# A nanobody against the pullulanase secretion protein PulS

The target, PulS from Enterobacterales: MRGLMLLTAVVPLMLVGCQQATTPVTPLTQASQAHQIASLIAGTRYLKNQCAYPGLPADGQIELAAYKAADRRGWQLTSGVAERSEQLYQQLLHDATPQAIQCQEFRQLLQPFITTLPKA

The starting nanobody: EVQLVESGGGVVQPGGSLRLSCAASGFTFMDYSMSWVRQAPGKGPEWVSRISAALGVTYYADSVKGRFTISRDNSKNTLYLQMNSLRPEDTALYYCARWDSSKQEDDSSSQGTLVTVSS

Predicted starting complex, target first:
Amino acid sequence: MRGLMLLTAVVPLMLVGCQQATTPVTPLTQASQAHQIASLIAGTRYLKNQCAYPGLPADGQIELAAYKAADRRGWQLTSGVAERSEQLYQQLLHDATPQAIQCQEFRQLLQPFITTLPKA
Amino acid sequence: EVQLVESGGGVVQPGGSLRLSCAASGFTFMDYSMSWVRQAPGKGPEWVSRISAALGVTYYADSVKGRFTISRDNSKNTLYLQMNSLRPEDTALYYCARWDSSKQEDDSSSQGTLVTVSS
């Protein structure tokens, strides 16, 4: 019984009835989750296409890895993540920041995600 | 309608600190790169700092690097600028802007907030 206390104190008292079972995530939370996944895709595509980062797979594999990361977090993504990622990618392409500086920053930030990708 | 409302400006001594806020509405804040821009009396606009929509990466003009920190809270649709070690040349009207990637320019329709650094 001693390992049980960890999670029961946080949730059960505030939530009563059937509604607790059906909706762990609000639309605002889902939008933020979709944004984070779209950002991973866009940033990794930028490394591949603009920074000549070696060994990154095709865009479809990048997307699949990002969706798997969402699944591991229990996130239920809204539709339109691919469209959102293209929007963010275009912003990176047309960013005022020098490409070399963006590449340097994204190399550092995306390492944890990149290690989950299949080799091209 | 896109709305950006700045606050937190004021008068401060050299070496002092201020924190600016920018409340955004009328667009999906988290999908846009955001910038702080300043305009000193009699001068044109000068870009100060930017935070990307993707991954929240921060960039700074050389004149403010190490002294200013840009941040965002997407859950509150709010952009921040922490300004430390302020100098008289930082005196300006500060405003936030949404980056328009198609025009490759900042899009702002607000008055800004005045920062005056003087003894």

The site is mostly helical. PulS offers His35 and Arg84 on one side, a hydrophobic patch around Leu40, Phe106, Leu109 and Leu110, and a loop from His94 to Thr97. Numbering is sequential along each chain and follows no antibody scheme.

All structures and binding outcomes here are computed, not measured. Each design is built on and compared with the best so far, the template.

## The edges of the site and the hydrophobic patch

The bottom line on M30S is poorer predicted binding. The binder's Met30 lies against PulS Ala31 and His35, with a backbone hydrogen bond to the latter. The serine variant cannot be placed reliably, but so short a side chain probably gives up that packing.

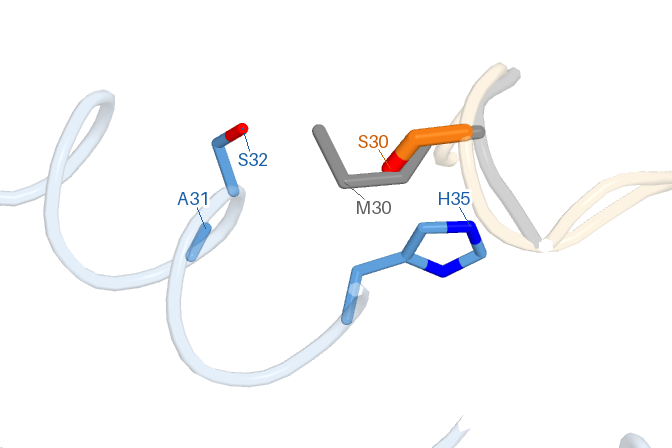
M30S laid onto the template's pose near PulS Ala31 and His35, with the old side chain gray, the new one orange and target residues blue. These views use one predicted model apiece and draw its polar contacts as dashes; a bond that most other predictions lack is treated as absent in the text.

Judged against the template, the Q104H variant's predicted hold is far looser. The binder's Gln104 rests on PulS His94, and with histidine there is no dependable pose. A ring may fit less readily than a flexible amide, though this contact hardly explains so large a loss.

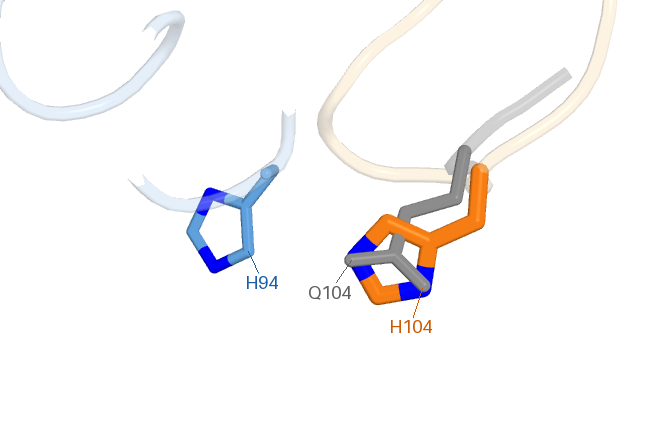
Q104H beside PulS His94.

Together, D31R, R50N and Y59F make predicted binding much weaker. In the template, Asp31 forms a salt bridge with PulS Arg84, Arg50 forms another with PulS Asp95, and Tyr59 covers the target's Thr97, Ile101, Gln102 and Glu105. The variant's placement is uncertain. Removing both charge pairs is a likely cause, but the substitutions cannot be judged separately.

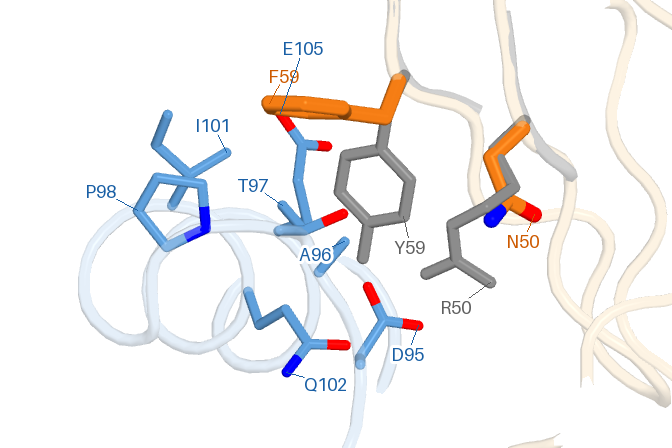
Y59F and R50N laid onto the template's pose near PulS Asp95, Thr97 and Gln102.

The L55G variant is predicted to underperform the template badly. The binder's Leu55 sits among PulS Ser39, Leu40, Leu109 and Leu110. Glycine yields no convincing pose, presumably because it leaves this greasy surface uncovered and loosens the binder's loop.

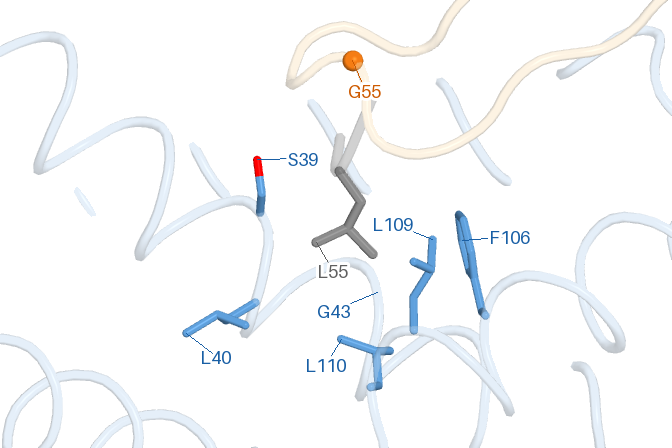
L55G laid onto the template's pose near PulS Leu40, Leu109 and Leu110.

## The surface around PulS Gln102

For Y59W, the verdict is improved predicted binding, and this design becomes the template. Tryptophan keeps the tyrosine's contacts with PulS Thr97 and Ile101 but trades Gln102 and Glu105 for Ala96 and Pro98. The broader ring may suit these nonpolar residues, although the whole pose also shifts.

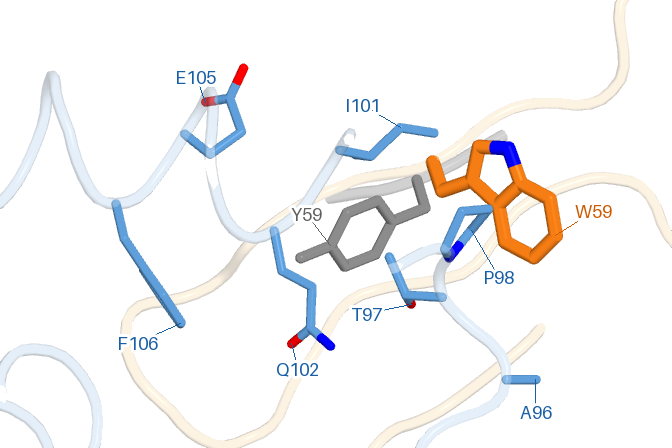
Y59W with PulS Ala96, Thr97, Pro98 and Ile101.

Against that template, the V57T variant's modelled grip is far firmer, and the substitution is carried forward. Threonine, nearly the same shape as valine, still lies against PulS Glu105 and Phe106, and now also touches and hydrogen-bonds to Gln102. Next door, the binder's Thr58 gains a backbone hydrogen bond to PulS Glu105. A small polar group seems to suit this border between polar and hydrophobic surface.

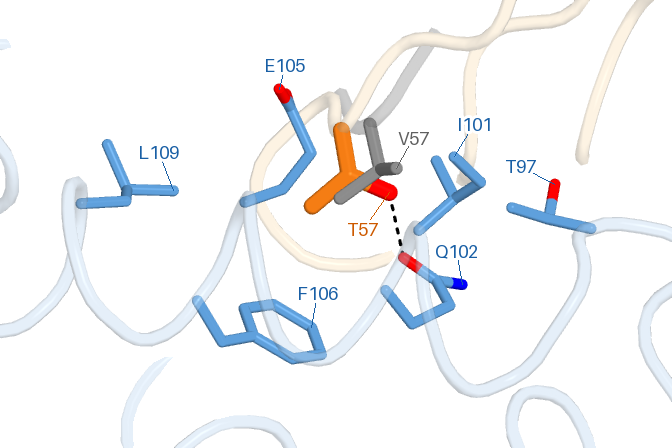
V57T with PulS Gln102, Glu105 and Phe106.

S33N, S52I and W59Y together make predicted binding stronger, giving a new template. The binder's Ser33 hydrogen-bonds to PulS Asp95; asparagine keeps that bond and adds packing and hydrogen bonds with Gln91. The binder's Ser52 only grazes PulS Gln102, while isoleucine also brushes Leu92, Asp95, Thr97 and Phe106. The restored Tyr59 leaves PulS Pro98, returns to Glu105 and hydrogen-bonds to Gln102. These gains apparently outweigh losses that include the binder's Thr58 bond, but no single substitution can take the credit.

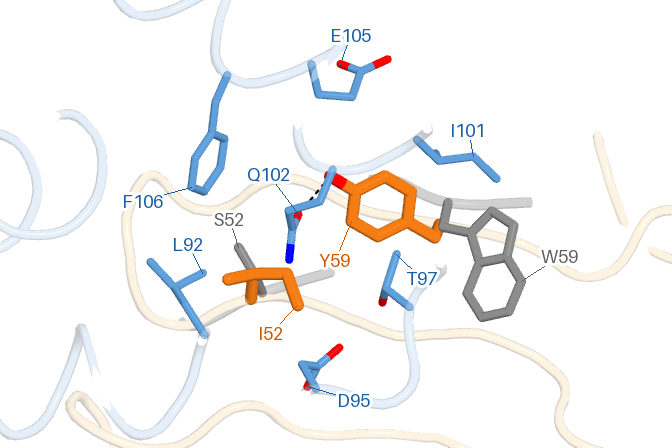
W59Y and S52I with PulS Leu92, Thr97, Gln102 and Glu105.

The A53K variant is expected to fall far short of the template. The binder's Ala53 makes a backbone hydrogen bond to PulS His35, and the lysine variant finds no settled position. With the backbone so close, there may be little room for a long, charged side chain.

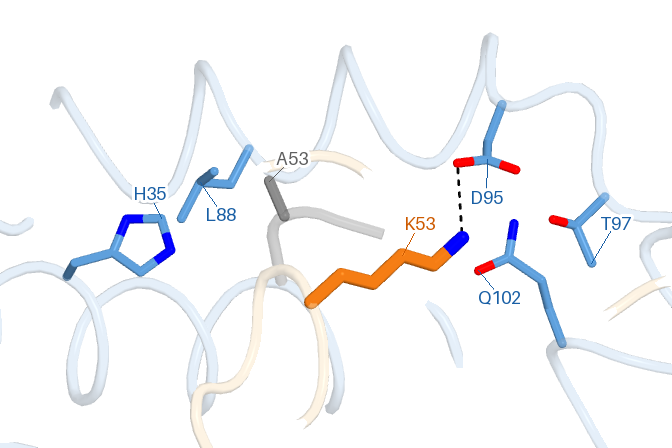
A53K with PulS His35, Leu88 and Asp95.

T57W comes out with much poorer predicted binding. In the current template, Thr57 leans on PulS Phe106, while tryptophan leaves the pose unresolved. Since valine and threonine both fit, bulk is the likely problem.

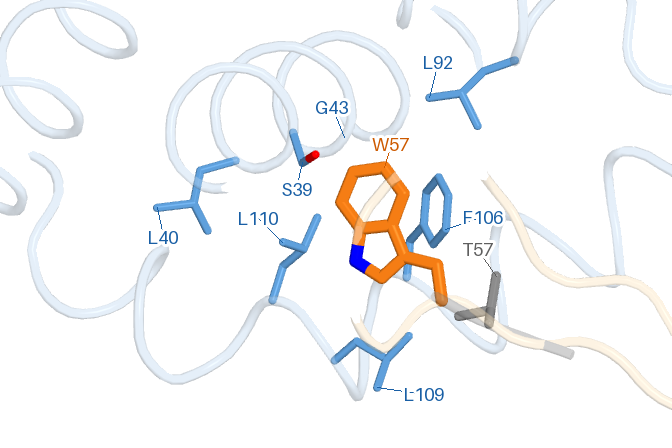
T57W with PulS Phe106, Leu109 and Leu110.

## Around PulS Arg84, Gln91 and His35

Relative to the template, the D31W variant's predicted hold is looser. The binder's Asp31 touches PulS Gln87 and pairs with Arg84. Tryptophan spreads across the target's Ala34, His35, Ala38, Arg84 and Leu88, with backbone hydrogen bonds to Gln87 and Gln91. The wider contact apparently does not repay the lost salt bridge.

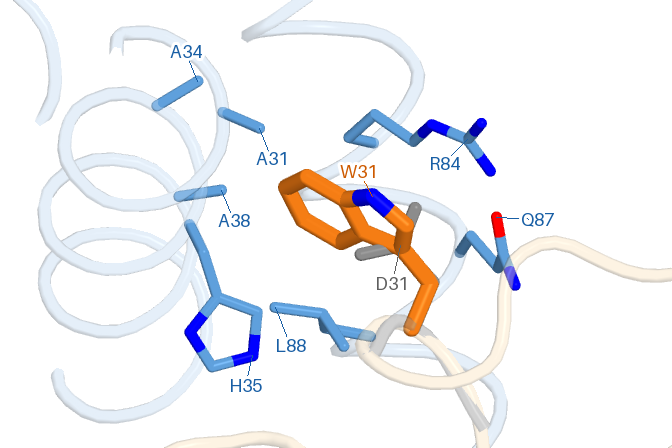
D31W, with the old binder laid onto the new pose, near PulS His35, Arg84 and Leu88.

W99T makes computed binding far weaker. The binder's Trp99 covers PulS Gln91, Asp95 and Ala96 and makes a backbone hydrogen bond to Gln91, which threonine scarcely reaches. Spanning this stretch probably takes a large side chain.

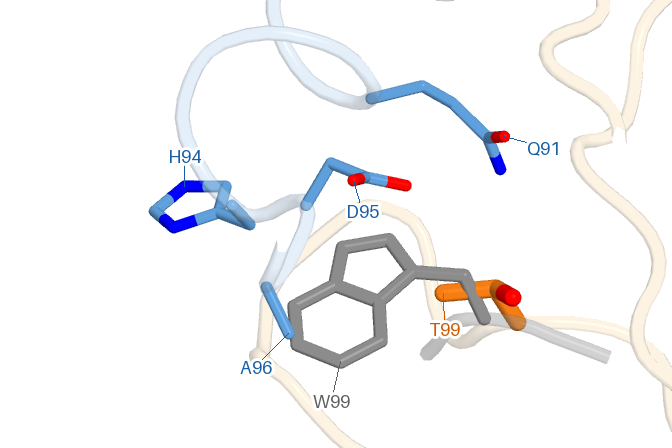
W99T with PulS Gln91, Asp95 and Ala96.

The D31M variant is predicted to trail the template by a wide margin. No trustworthy pose emerges, but methionine, like tryptophan, cannot form the salt bridge with PulS Arg84. That again suggests the charge matters.

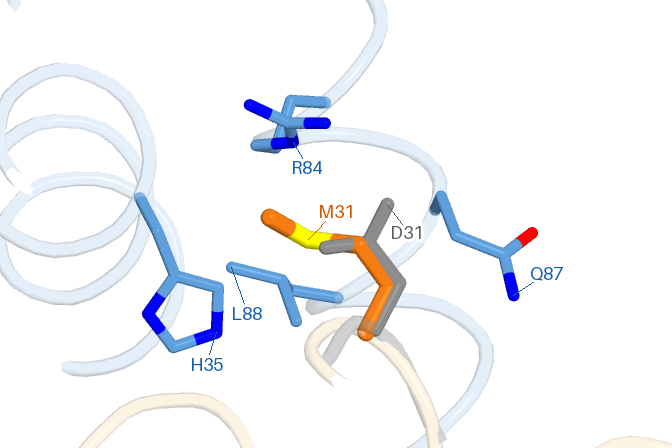
D31M laid onto the template's pose near PulS Arg84 and Gln87.

The net result of F29I, M30R and A54L is much poorer predicted binding. Binder position 29 makes no consistent target contact with either residue. Arg30 keeps methionine's contact with PulS His35 but loses Ala31, while Leu54 adds the target's Ala42 and Phe106 to alanine's partners, Ser39 and Leu92. The pose moves, and the binder's Asp31 no longer nestles against PulS Arg84 and Gln87. Leucine may be displacing the binder, though its effect is not isolated.

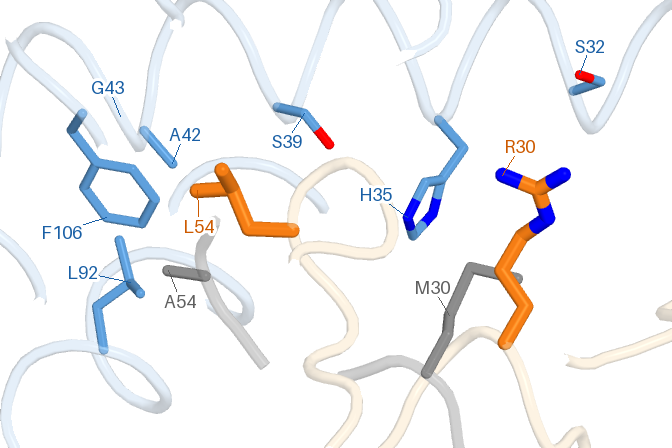
A54L and M30R with PulS His35, Ser39, Ala42 and Phe106.

## The hydrophobic patch and the Asp95 loop

Compared with the template, the design with M30W, L55H and Y59Q has a far looser modelled hold. The template's Leu55 contacts PulS Ser39, Phe106 and Leu110, with a backbone hydrogen bond to Ser39. The variant, which cannot be positioned with confidence, makes that side chain polar, enlarges binder residue 30 and removes the ring lying on PulS Ile101. Any of these could contribute.

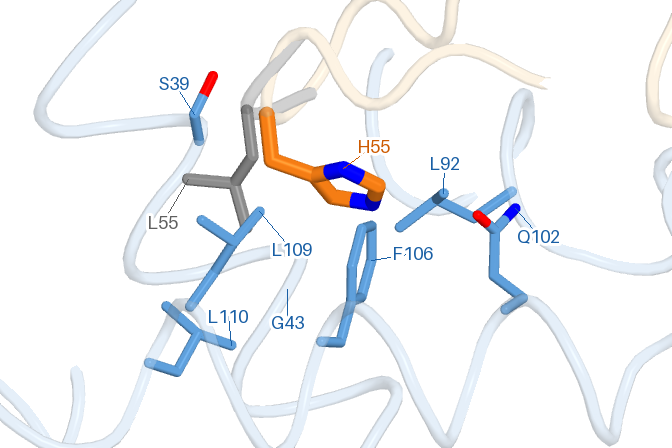
L55H laid onto the template's pose near PulS Ser39, Phe106 and Leu110.

L55N alone makes predicted binding much weaker. Asparagine is close to leucine in size, yet gives no well-defined complex. Its amide is probably a poor partner for PulS Phe106 and Leu110.

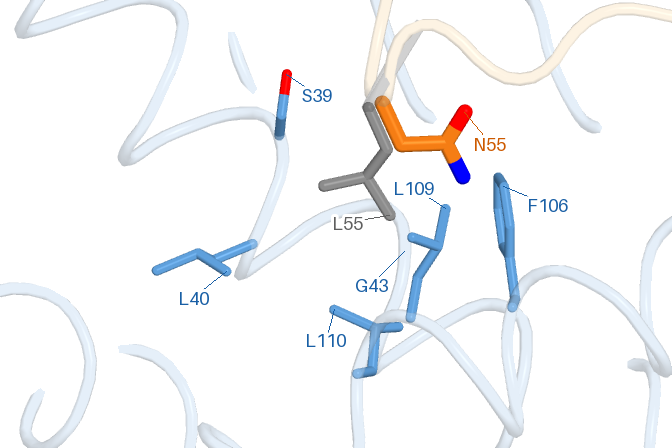
L55N laid onto the template's pose near PulS Phe106, Leu109 and Leu110.

The design combining N33S, I52Y and L55F is expected to underperform the template severely. Its pose is uncertain. Serine may forfeit asparagine's bonds to PulS Gln91, and aromatic rings at binder positions 52 and 55 may crowd the space around PulS Phe106.

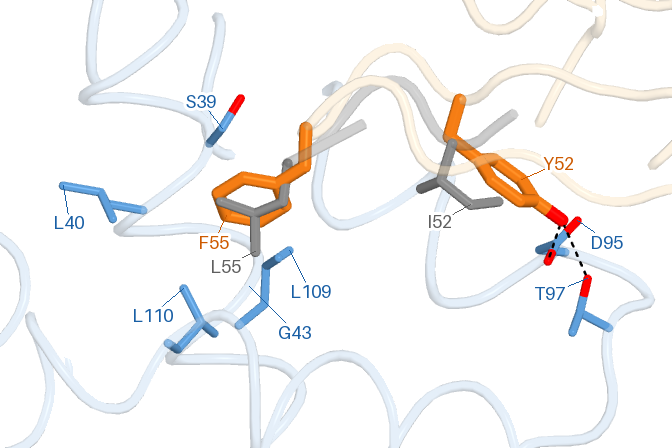
L55F and I52Y with PulS Ser39, Asp95, Thr97 and Leu110.

For N33K, I52Y and A54Y, the upshot is far poorer predicted binding. Each enlarges a binder side chain facing the target, including Ala54, which tucks against PulS Ser39 and Leu92. Crowding is plausible, but without a reliable pose the cause stays open.

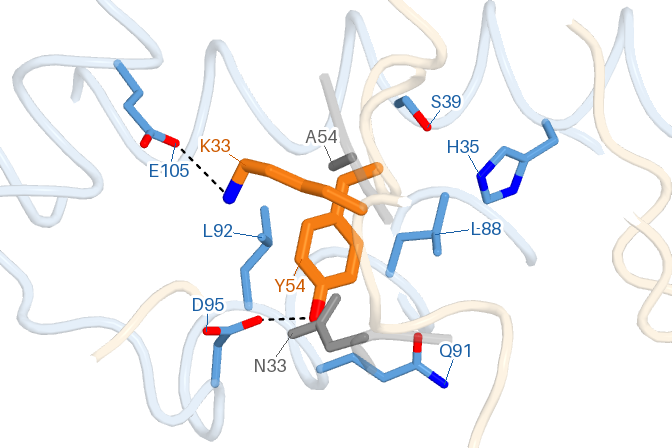
A54Y and N33K with PulS Ser39, Gln91, Leu92 and Asp95.

Set against the template, the design with Y32T, I52H and W99Y has a much looser predicted grip. Binder residue 32 loses its contact with PulS Gln91. His52 replaces isoleucine's glancing contacts with packing and a hydrogen bond to PulS Asp95. Tyr99 stays on the target's Asp95 and bonds to the Ala96 backbone, but also gives up Gln91. The new polar bonds seem not to compensate for uncovering that glutamine.

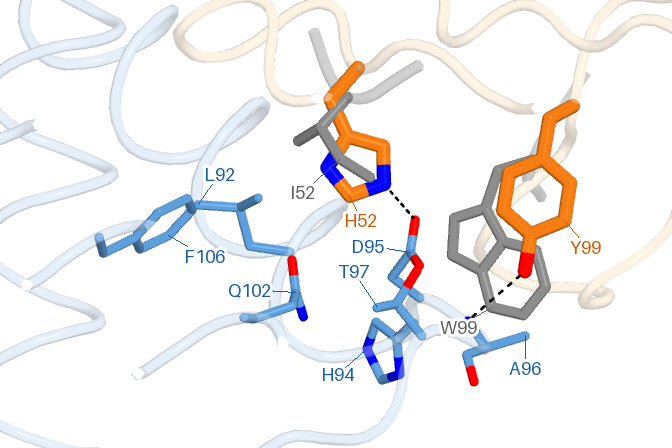
W99Y and I52H with PulS Asp95, Ala96 and Thr97.

L55I makes modelled binding far weaker. Isoleucine still touches PulS Ser39, Phe106 and Leu110 and adds Leu109, but the backbone hydrogen bond to Ser39 disappears. The binder's Tyr32 and Trp99 also lose their packing against PulS Gln91. Branching nearer the backbone may alter how the loop sits, though the contacts only partly explain a loss this large.

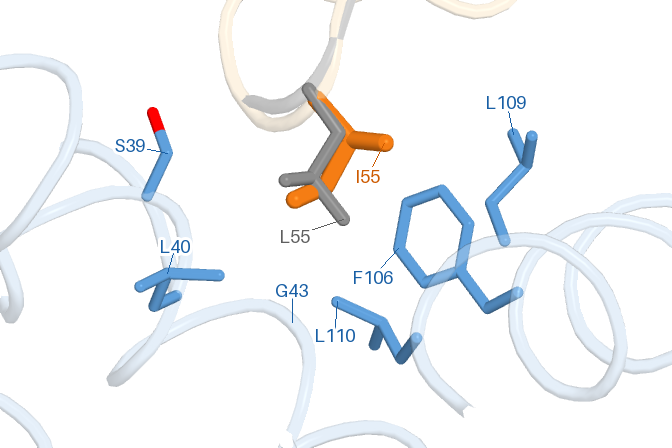
L55I with PulS Ser39, Phe106, Leu109 and Leu110.

## The whole interface

The best design carries S33N, S52I and V57T: EVQLVESGGGVVQPGGSLRLSCAASGFTFMDYNMSWVRQAPGKGPEWVSRIIAALGTTYYADSVKGRFTISRDNSKNTLYLQMNSLRPEDTALYYCARWDSSKQEDDSSSQGTLVTVSS

Its predicted binding is far better than the starting nanobody's, and its interface is modelled with confidence.

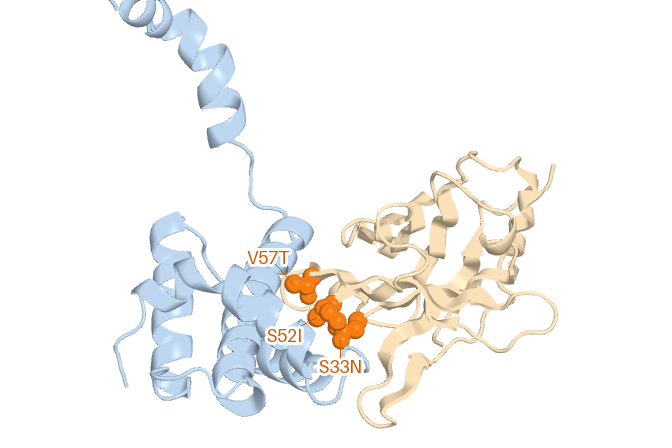
The final complex, with PulS pale blue, the binder pale orange and the S33N, S52I and V57T side chains as orange spheres.

The predictions favor leucine at binder position 55 for the hydrophobic patch, aspartate at 31 opposite PulS Arg84, and tryptophan at 99 across PulS Gln91 and the adjoining loop. They also prefer a small, polar threonine at binder position 57, methionine at 30 and glutamine at 104. Single substitutions support each of these.

Evidence for the binder's Asn33 and Arg50, both facing PulS Asp95, and for its Ile52 and Ala54 comes only from combined substitutions. Binder position 59 accommodates tyrosine or tryptophan.

The predictions argue against removing the salt bridges, adding bulk at binder positions 53 and 57, shrinking Trp99 or replacing Leu55, even with its isomer. They favor side chains matched to the local shape and charge over those that simply touch more of PulS.